Student: The target is a Mor transcription activator domain-containing protein from Aurantiacibacter. Its site mixes greasy helical side chains with histidines and charged strands, so how can a nanobody cover the nonpolar parts without stranding the polar ones?

The target sequence is MATPNSFREIADVIGEDNAVRLIEALPTYRERSGRCWSERALLYVPKRISPDHHLAKILGQELADKLAEGFGGEMLKPANARIARRIVRDKLIRRRADDGGASIPDLSRAFHLTERQIRNILRRREVVGHQF

The starting nanobody is QVKLEESGGGLVQAGRSLRLSCAASEHTGILSIMGWFRQAPGKERESVAVINSSGSYISYADSVKGRFTISRDNAKKTLYLQMNSLKPEDTAVYYCAAQDELDPFTFSWGQGTQVTVSS

Computed backbone of the complex, before any changes:
Amino acid sequence: MATPNSFREIADVIGEDNAVRLIEALPTYRERSGRCWSERALLYVPKRISPDHHLAKILGQELADKLAEGFGGEMLKPANARIARRIVRDKLIRRRADDGGASIPDLSRAFHLTERQIRNILRRREVVGHQF
Amino acid sequence: QVKLEESGGGLVQAGRSLRLSCAASEHTGILSIMGWFRQAPGKERESVAVINSSGSYISYADSVKGRFTISRDNAKKTLYLQMNSLKPEDTAVYYCAAQDELDPFTFSWGQGTQVTVSS
């Protein structure tokens, strides 16, 4: 099963920074779906996580237990680390544009992206309320 | 440090079957995940099938669904792949992989076994 938002589901439980660090440590594999290829991280979440489990060592017991509550016994295939980092970056860009009033040139300089790249990132989001 | 040893590969005509085996040794504890991966010449290694310790979770690559069956025998510490209706595009080195229950960050790998499917 490929879940488009597996990164988001993990990040909702342990936070985006922890989710990226976790995914960076995981093995990856290439999977074929139809004519397309994807590279995904692979995470098996046990139903219970002991203190000796490496998930508990990396995340702490509390967050590891929350993963087990939410995903125990499941194999998760979150986006690989490159994709996960891009998701976090784009969310921060959108937040600075929406909440901080940052201009496209400001964002371009701050994130080292072209103004076209910034416009593309801002275009893909339609959740902010429309106000003229 | 689990040691994995594949067997059962070979040359076979398209439409025929092969059964791969992978014996796990030198391991204490539970192997939470075992799986088969394959690598064709000039391509990157890809997953074929994965199974958890109880057999309650099984996943297959789309290209092999309905033709391949993964299973494991925990008493014998052996993983199997039944490959039916083989196609030339299934030609690859097939690798067994296993993961210790406590360490989701590392796969142990076998040496690989060649499967060649002639048309």
């Amino acid at each position: 099963m490929a879940t488009p938002n597996s990164f988001r589901e993990i990040a909702d439980v342990i936070g985006e920074d922890n989710a990226v660090r976790l995914i960076e440590a995981l093995p990856t594999y290439r999977e074929r779906s139809g004519r397309c290829w994807s590279e995904r991280a692979l995470l098996y979440v046990p139903k219970r996580i002991s203190p000796d489990h490496h998930l508990a060592k990396i995340l702490g017991q509390e967050l590891a237990d929350k993963l087990a509550e939410g995903f125990g016994g499941e194999m998760l295939k979150p986006a690989n680390a490159r994709i996960a980092r891009r998701i976090v970056r784009d969310k921060l860009i959108r937040r600075r544009a929406d909440d901080g009033g940052a201009s496209i040139p400001d964002l371009s300089r701050a994130f080292h992206l072209t103004e076209r790249q910034i416009r593309n990132i801002l275009r893909r989001r339609e959740v902010v309320g429309h106000q003229f | 440090q689990v040691k994995l040893e594949e067997s059962g590969g070979g040359l076979v005509q398209a439409g025929r079957s092969l059964r791969l085996s992978c014996a796990a040794s030198e391991h204490t504890g539970i192997l939470s995940i075992m799986g088969w991966f394959r690598q064709a010449p000039g391509k990157e290694r890809e997953s074929v099938a994965v199974i958890n310790s109880s057999g309650s979770y099984i996943s297959y690559a789309d290209s092999v669904k309905g033709r391949f069956t993964i299973s494991r025998d925990n008493a014998k510490k052996t993983l199997y792949l039944q490959m039916n209706s083989l196609k030339p595009e299934d030609t690859a080195v097939y690798y067994c992989a296993a993961q210790d229950e406590l360490d989701p960050f590392t796969f142990s790998w076998g040496q690989g076994t060649q499967v060649t499917v002639s048309s």

Tutor: All structures and outcomes here are computed, not measured. Numbering is sequential along each chain, without an antibody scheme. The binder's CDR3 lies against the target's helices and the loop around H53, CDR1 and CDR2 reach M75, and the framework meets Y29 and R30.

Student: The first candidate changes the binder's Y to M at position 57, L to R at 102 and D to W at 103. Y57 rests on the target's M75, L102 on H53, and D103 hydrogen-bonds to H54. How does affinity change?

Tutor: It probably falls sharply. No reliable binding pose emerges, and the blame cannot be divided among the substitutions.

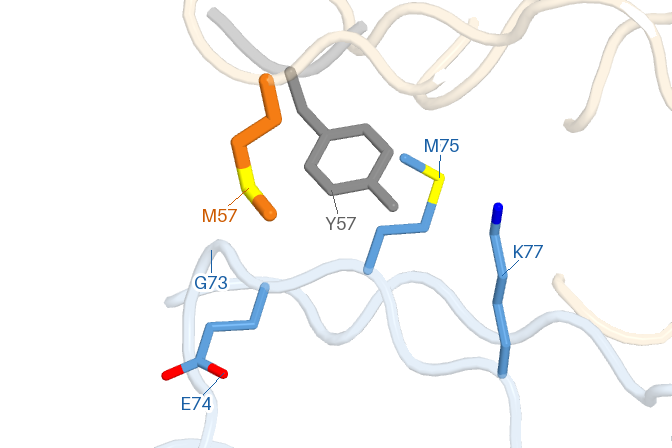
Y to M at position 57 near the target's M75 and K77, with the old side chain gray, the new one orange and target residues blue. Here and below, any dashes link polar atoms that lie close in one sampled model; a bond that most other predictions lack is treated as absent in the text.

Student: Next come I to V at position 33, Y to R at 57 and P to R at 104. I33 touches the target's Y44 and M75, and P104 its L43, H53 and L55. Which binds more strongly, candidate or parent?

Tutor: The parent, by far, in the prediction. The candidate finds no convincing placement. Arginine may suit proline's largely nonpolar niche poorly, but that substitution is not isolated.

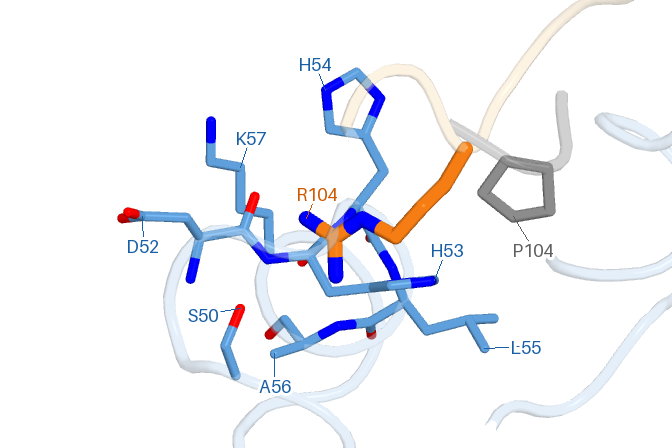
P to R at position 104, overlaid on the parent's pose near the target's H53, H54 and L55.

Student: Consider Y to F at position 57, against the target's M75. Does it raise, lower or preserve binding?

Tutor: It is predicted to preserve it. Phenylalanine still lies on M75, suggesting the hydroxyl adds little. The parent stays.

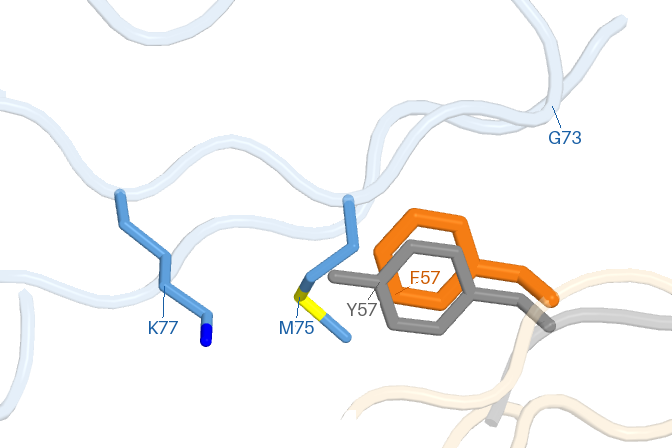
Y to F at position 57, beside the target's M75 and K77.

Student: Does L to Q at position 102 undermine the parent? That leucine leans on the target's H53 and makes a backbone hydrogen bond with H54.

Tutor: No, it improves predicted binding and becomes the parent. Glutamine keeps the backbone bond but gives up the H53 packing. The binder's E101 gains the target's Y44 and P46, and its E44 forms a salt bridge with R30, while F107 loosens from L42. A polar side chain may let the loop settle differently.

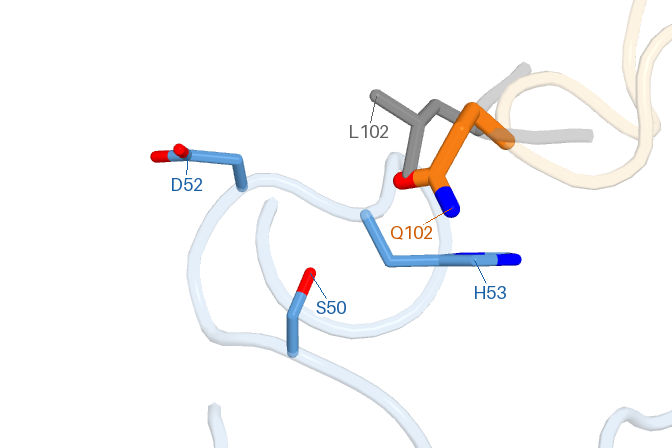
L to Q at position 102, near the target's S50, D52 and H53.

Student: The binder's F107 now only grazes the target's L42. Does F to Y at position 107 make a better binder?

Tutor: Yes, by prediction, and it is carried forward. Tyrosine rests on the target's P27. Aromatic rings stack well on proline, which may explain the gain.

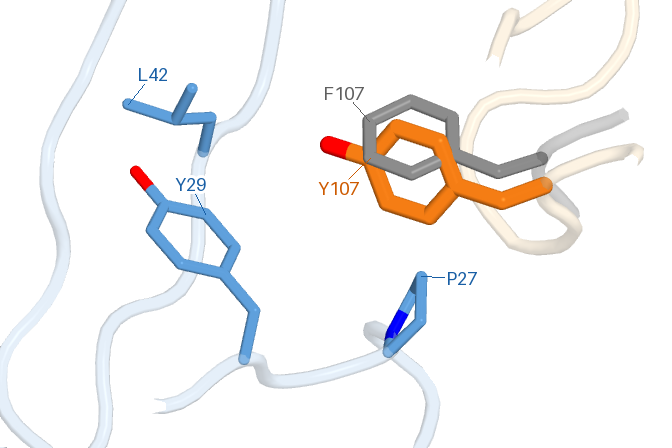
F to Y at position 107, with the target's P27, Y29 and L42.

Student: Y57 now touches the target's L42, M75 and K77. Which way does affinity move with Y to D at position 57?

Tutor: Downward, in the model. Aspartate retains only M75. Any attraction to K77 apparently fails to replace the ring's broad surface.

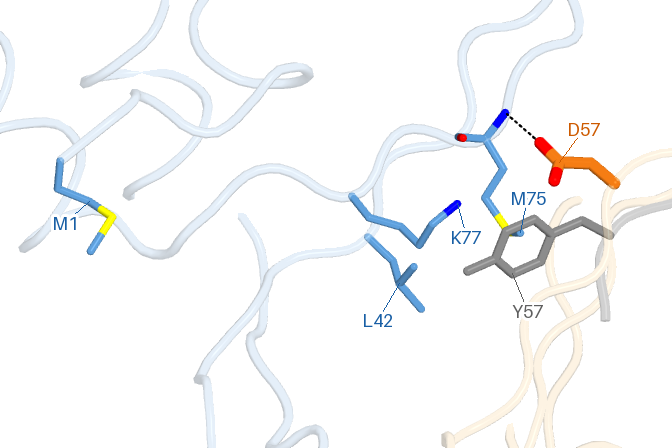
Y to D at position 57, among the target's L42, M75 and K77.

Student: What about S to H at position 53, S to D at 54 and Y to W at 107? Neither serine has a lasting target contact, and Y107 sits on P27.

Tutor: Affinity probably rises, and this becomes the parent. Tryptophan spans the target's P27 and Y29, and the binder's N52 gains M75. The new residues at 53 and 54 still make no consistent contact. The larger ring is a plausible cause, though their indirect effects cannot be excluded.

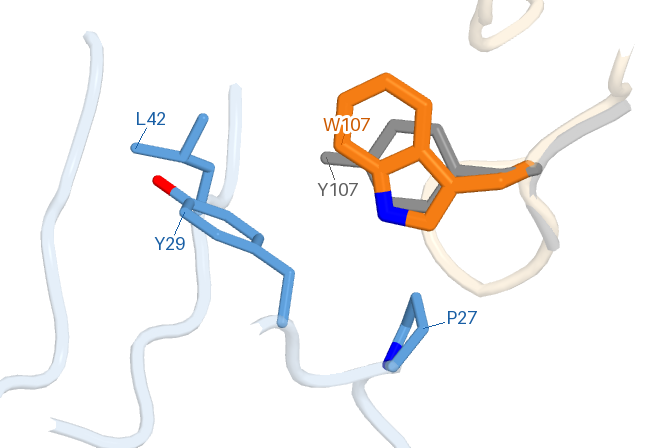
Y to W at position 107, with the target's P27, Y29 and L42.

Student: How does N to S at position 52, which touches the target's M75, rank against the parent?

Tutor: They look equivalent in the prediction. Serine hardly reaches M75, so that contact seems dispensable. N52 stays.

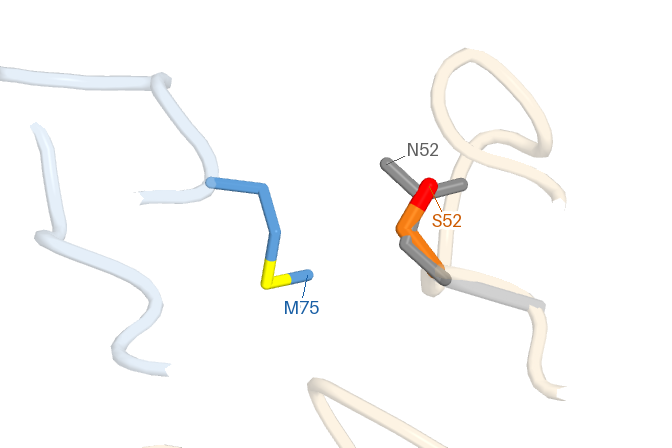
N to S at position 52, beside the target's M75.

Student: Consider Y to N at position 57, S to L at 59 and F to S at 105. Y57 touches the target's M75 and K77, S59 brushes E31, and F105 nestles among L22, A25, L26, H54, L55 and I58. Is binding raised, lowered or preserved?

Tutor: Greatly lowered, the model says. L59 picks up M75 and K77, but N57 keeps only M75, and S105 merely skims the hydrophobic pocket. The binder's S47 also loses a hydrogen bond to the target's R30. Emptying the pocket is a likely cause, though not isolated here.

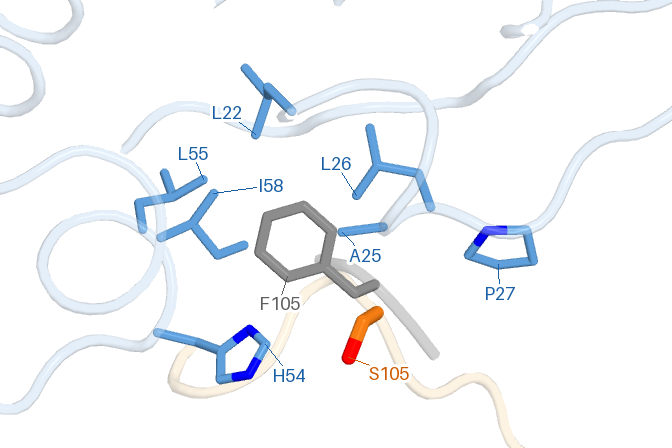
F to S at position 105, among the target's L22, A25, L26, H54, L55 and I58.

Student: D103 both hydrogen-bonds to and presses against the target's H54. Does D to F at position 103 undermine the parent?

Tutor: Yes, predicted binding weakens. Phenylalanine still touches H54, and the binder's Q102 gains H53, but the hydrogen bond disappears. This histidine seems to prefer a polar partner.

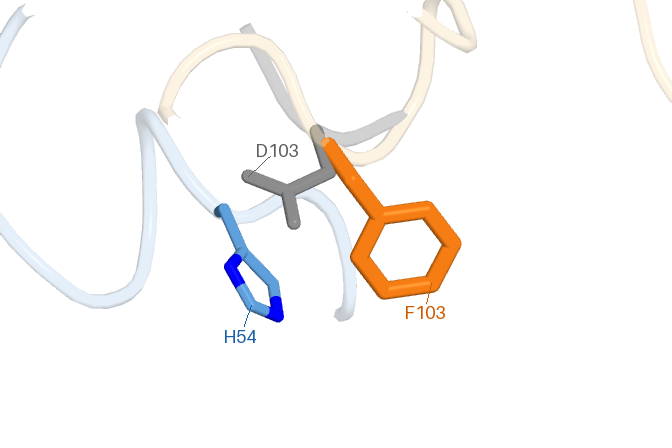
D to F at position 103, beside the target's H54.

Student: Does Q to T at position 99 make a better binder? The glutamine only brushes the target's P27.

Tutor: No, a worse one by prediction. Threonine makes no persistent contact, while the binder's W107 gains L42. The contacts do not explain the loss.

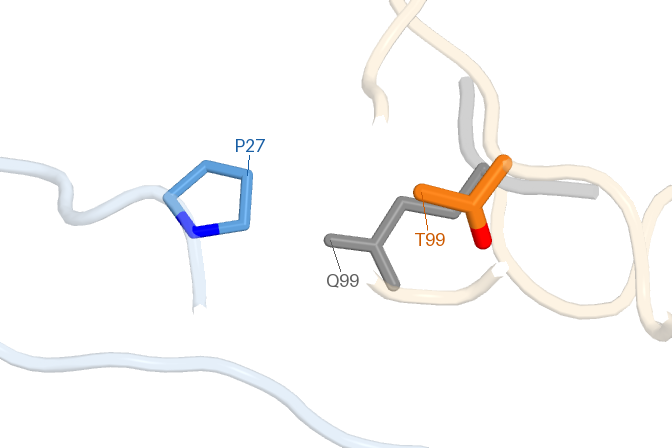
Q to T at position 99, near the target's P27.

Student: Take Y to H at position 57, D to L at 103 and F to G at 105. The old residues meet the target's M75 and K77, H54, and the pocket, respectively. Which way does affinity move?

Tutor: Steeply downward, as computed, with no dependable pose. Leucine cannot make aspartate's hydrogen bond and glycine offers the pocket no side chain, so several losses may combine.

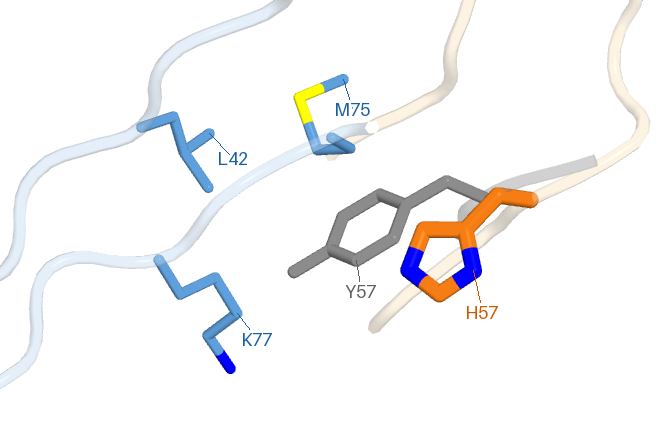
Y to H at position 57, overlaid on the parent's pose near the target's L42, M75 and K77.

Student: How does F to R at position 105, in that same pocket, change affinity on its own?

Tutor: It probably lowers it drastically. The model cannot place the binder with confidence. Burying a charge among leucines and isoleucine is likely costly.

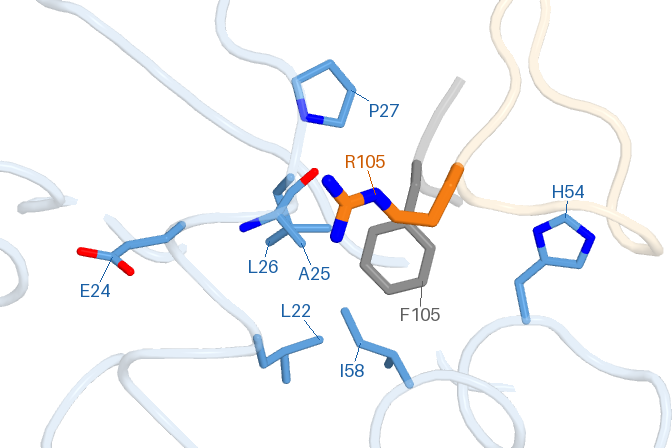
F to R at position 105, overlaid on the parent's pose near the target's L22, L26, H54 and I58.

Student: And Y for the glutamine skimming the target's P27: how does Q to Y at position 99 rank?

Tutor: The parent is predicted to bind far more strongly, and the candidate has no trustworthy pose. Since threonine also hurts, glutamine may support the shape of CDR3 in a way neither replacement can.

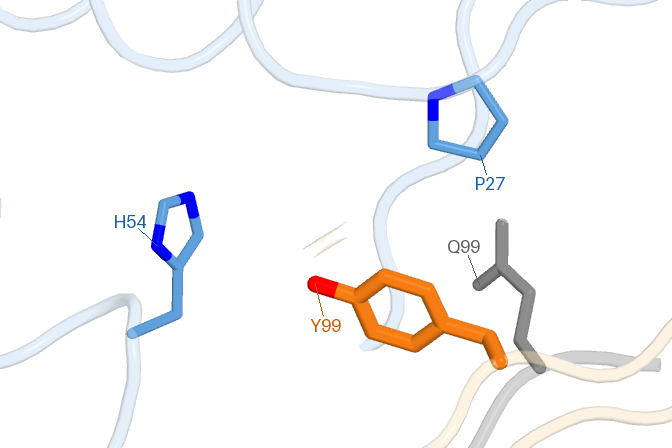
Q to Y at position 99, near the target's P27 and H54.

Student: Consider F to I at position 105, again in the pocket. Does it raise, lower or preserve binding?

Tutor: It lowers predicted binding greatly. Isoleucine touches the target's A25, L26, H54 and I58 but misses L22 and L55. The binder also loses an S47 hydrogen bond to R30 and N52's contact with M75. Greasiness alone seems insufficient without the ring's reach and shape.

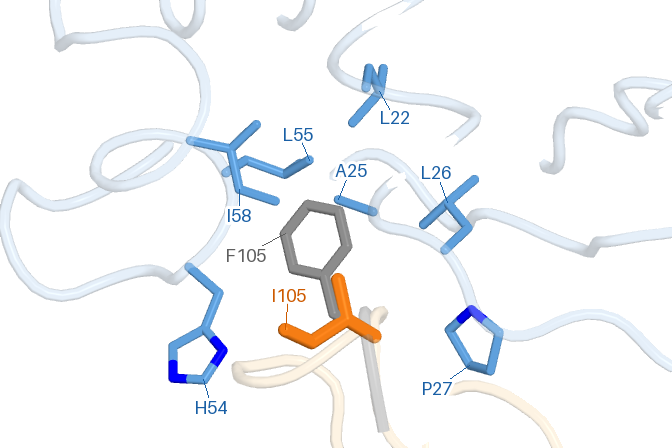
F to I at position 105, among the target's L22, A25, L26, H54, L55 and I58.

Student: Which design is best overall?

Tutor: The one carrying L to Q at position 102, S to H at 53, S to D at 54 and F to W, by way of Y, at 107. It is predicted to bind far better than the start, with a confidently modelled interface.

Its sequence is QVKLEESGGGLVQAGRSLRLSCAASEHTGILSIMGWFRQAPGKERESVAVINHDGSYISYADSVKGRFTISRDNAKKTLYLQMNSLKPEDTAVYYCAAQDEQDPFTWSWGQGTQVTVSS

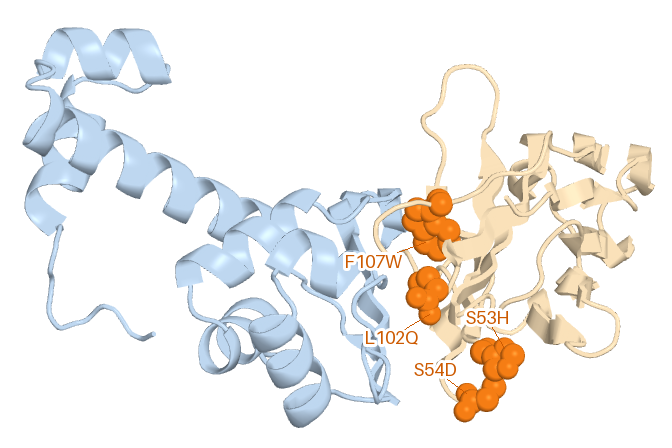
The final complex, with the target pale blue, the binder pale orange and side chains that differ from the start as orange spheres.

Student: So what does this target want from a binder?

Tutor: The predictions favor a CDR3 with phenylalanine at 105 filling the helical pocket, aspartate at 103 bonding to the target's H54, and glutamine at 99 and 102. At 107, tyrosine beats phenylalanine, and the best design has tryptophan across the target's P27 and Y29. In CDR2, an aromatic ring at 57 suits M75, while 52 tolerates serine. The binder's P104 and its framework contacts with Y29 through S33 also form part of the interface, though none is tested alone. The predictions argue against shrinking or charging 105, trading the hydrogen bond at 103 for bulk, putting aspartate at 57, or assuming that a residue with little target contact, like Q99, is free to change.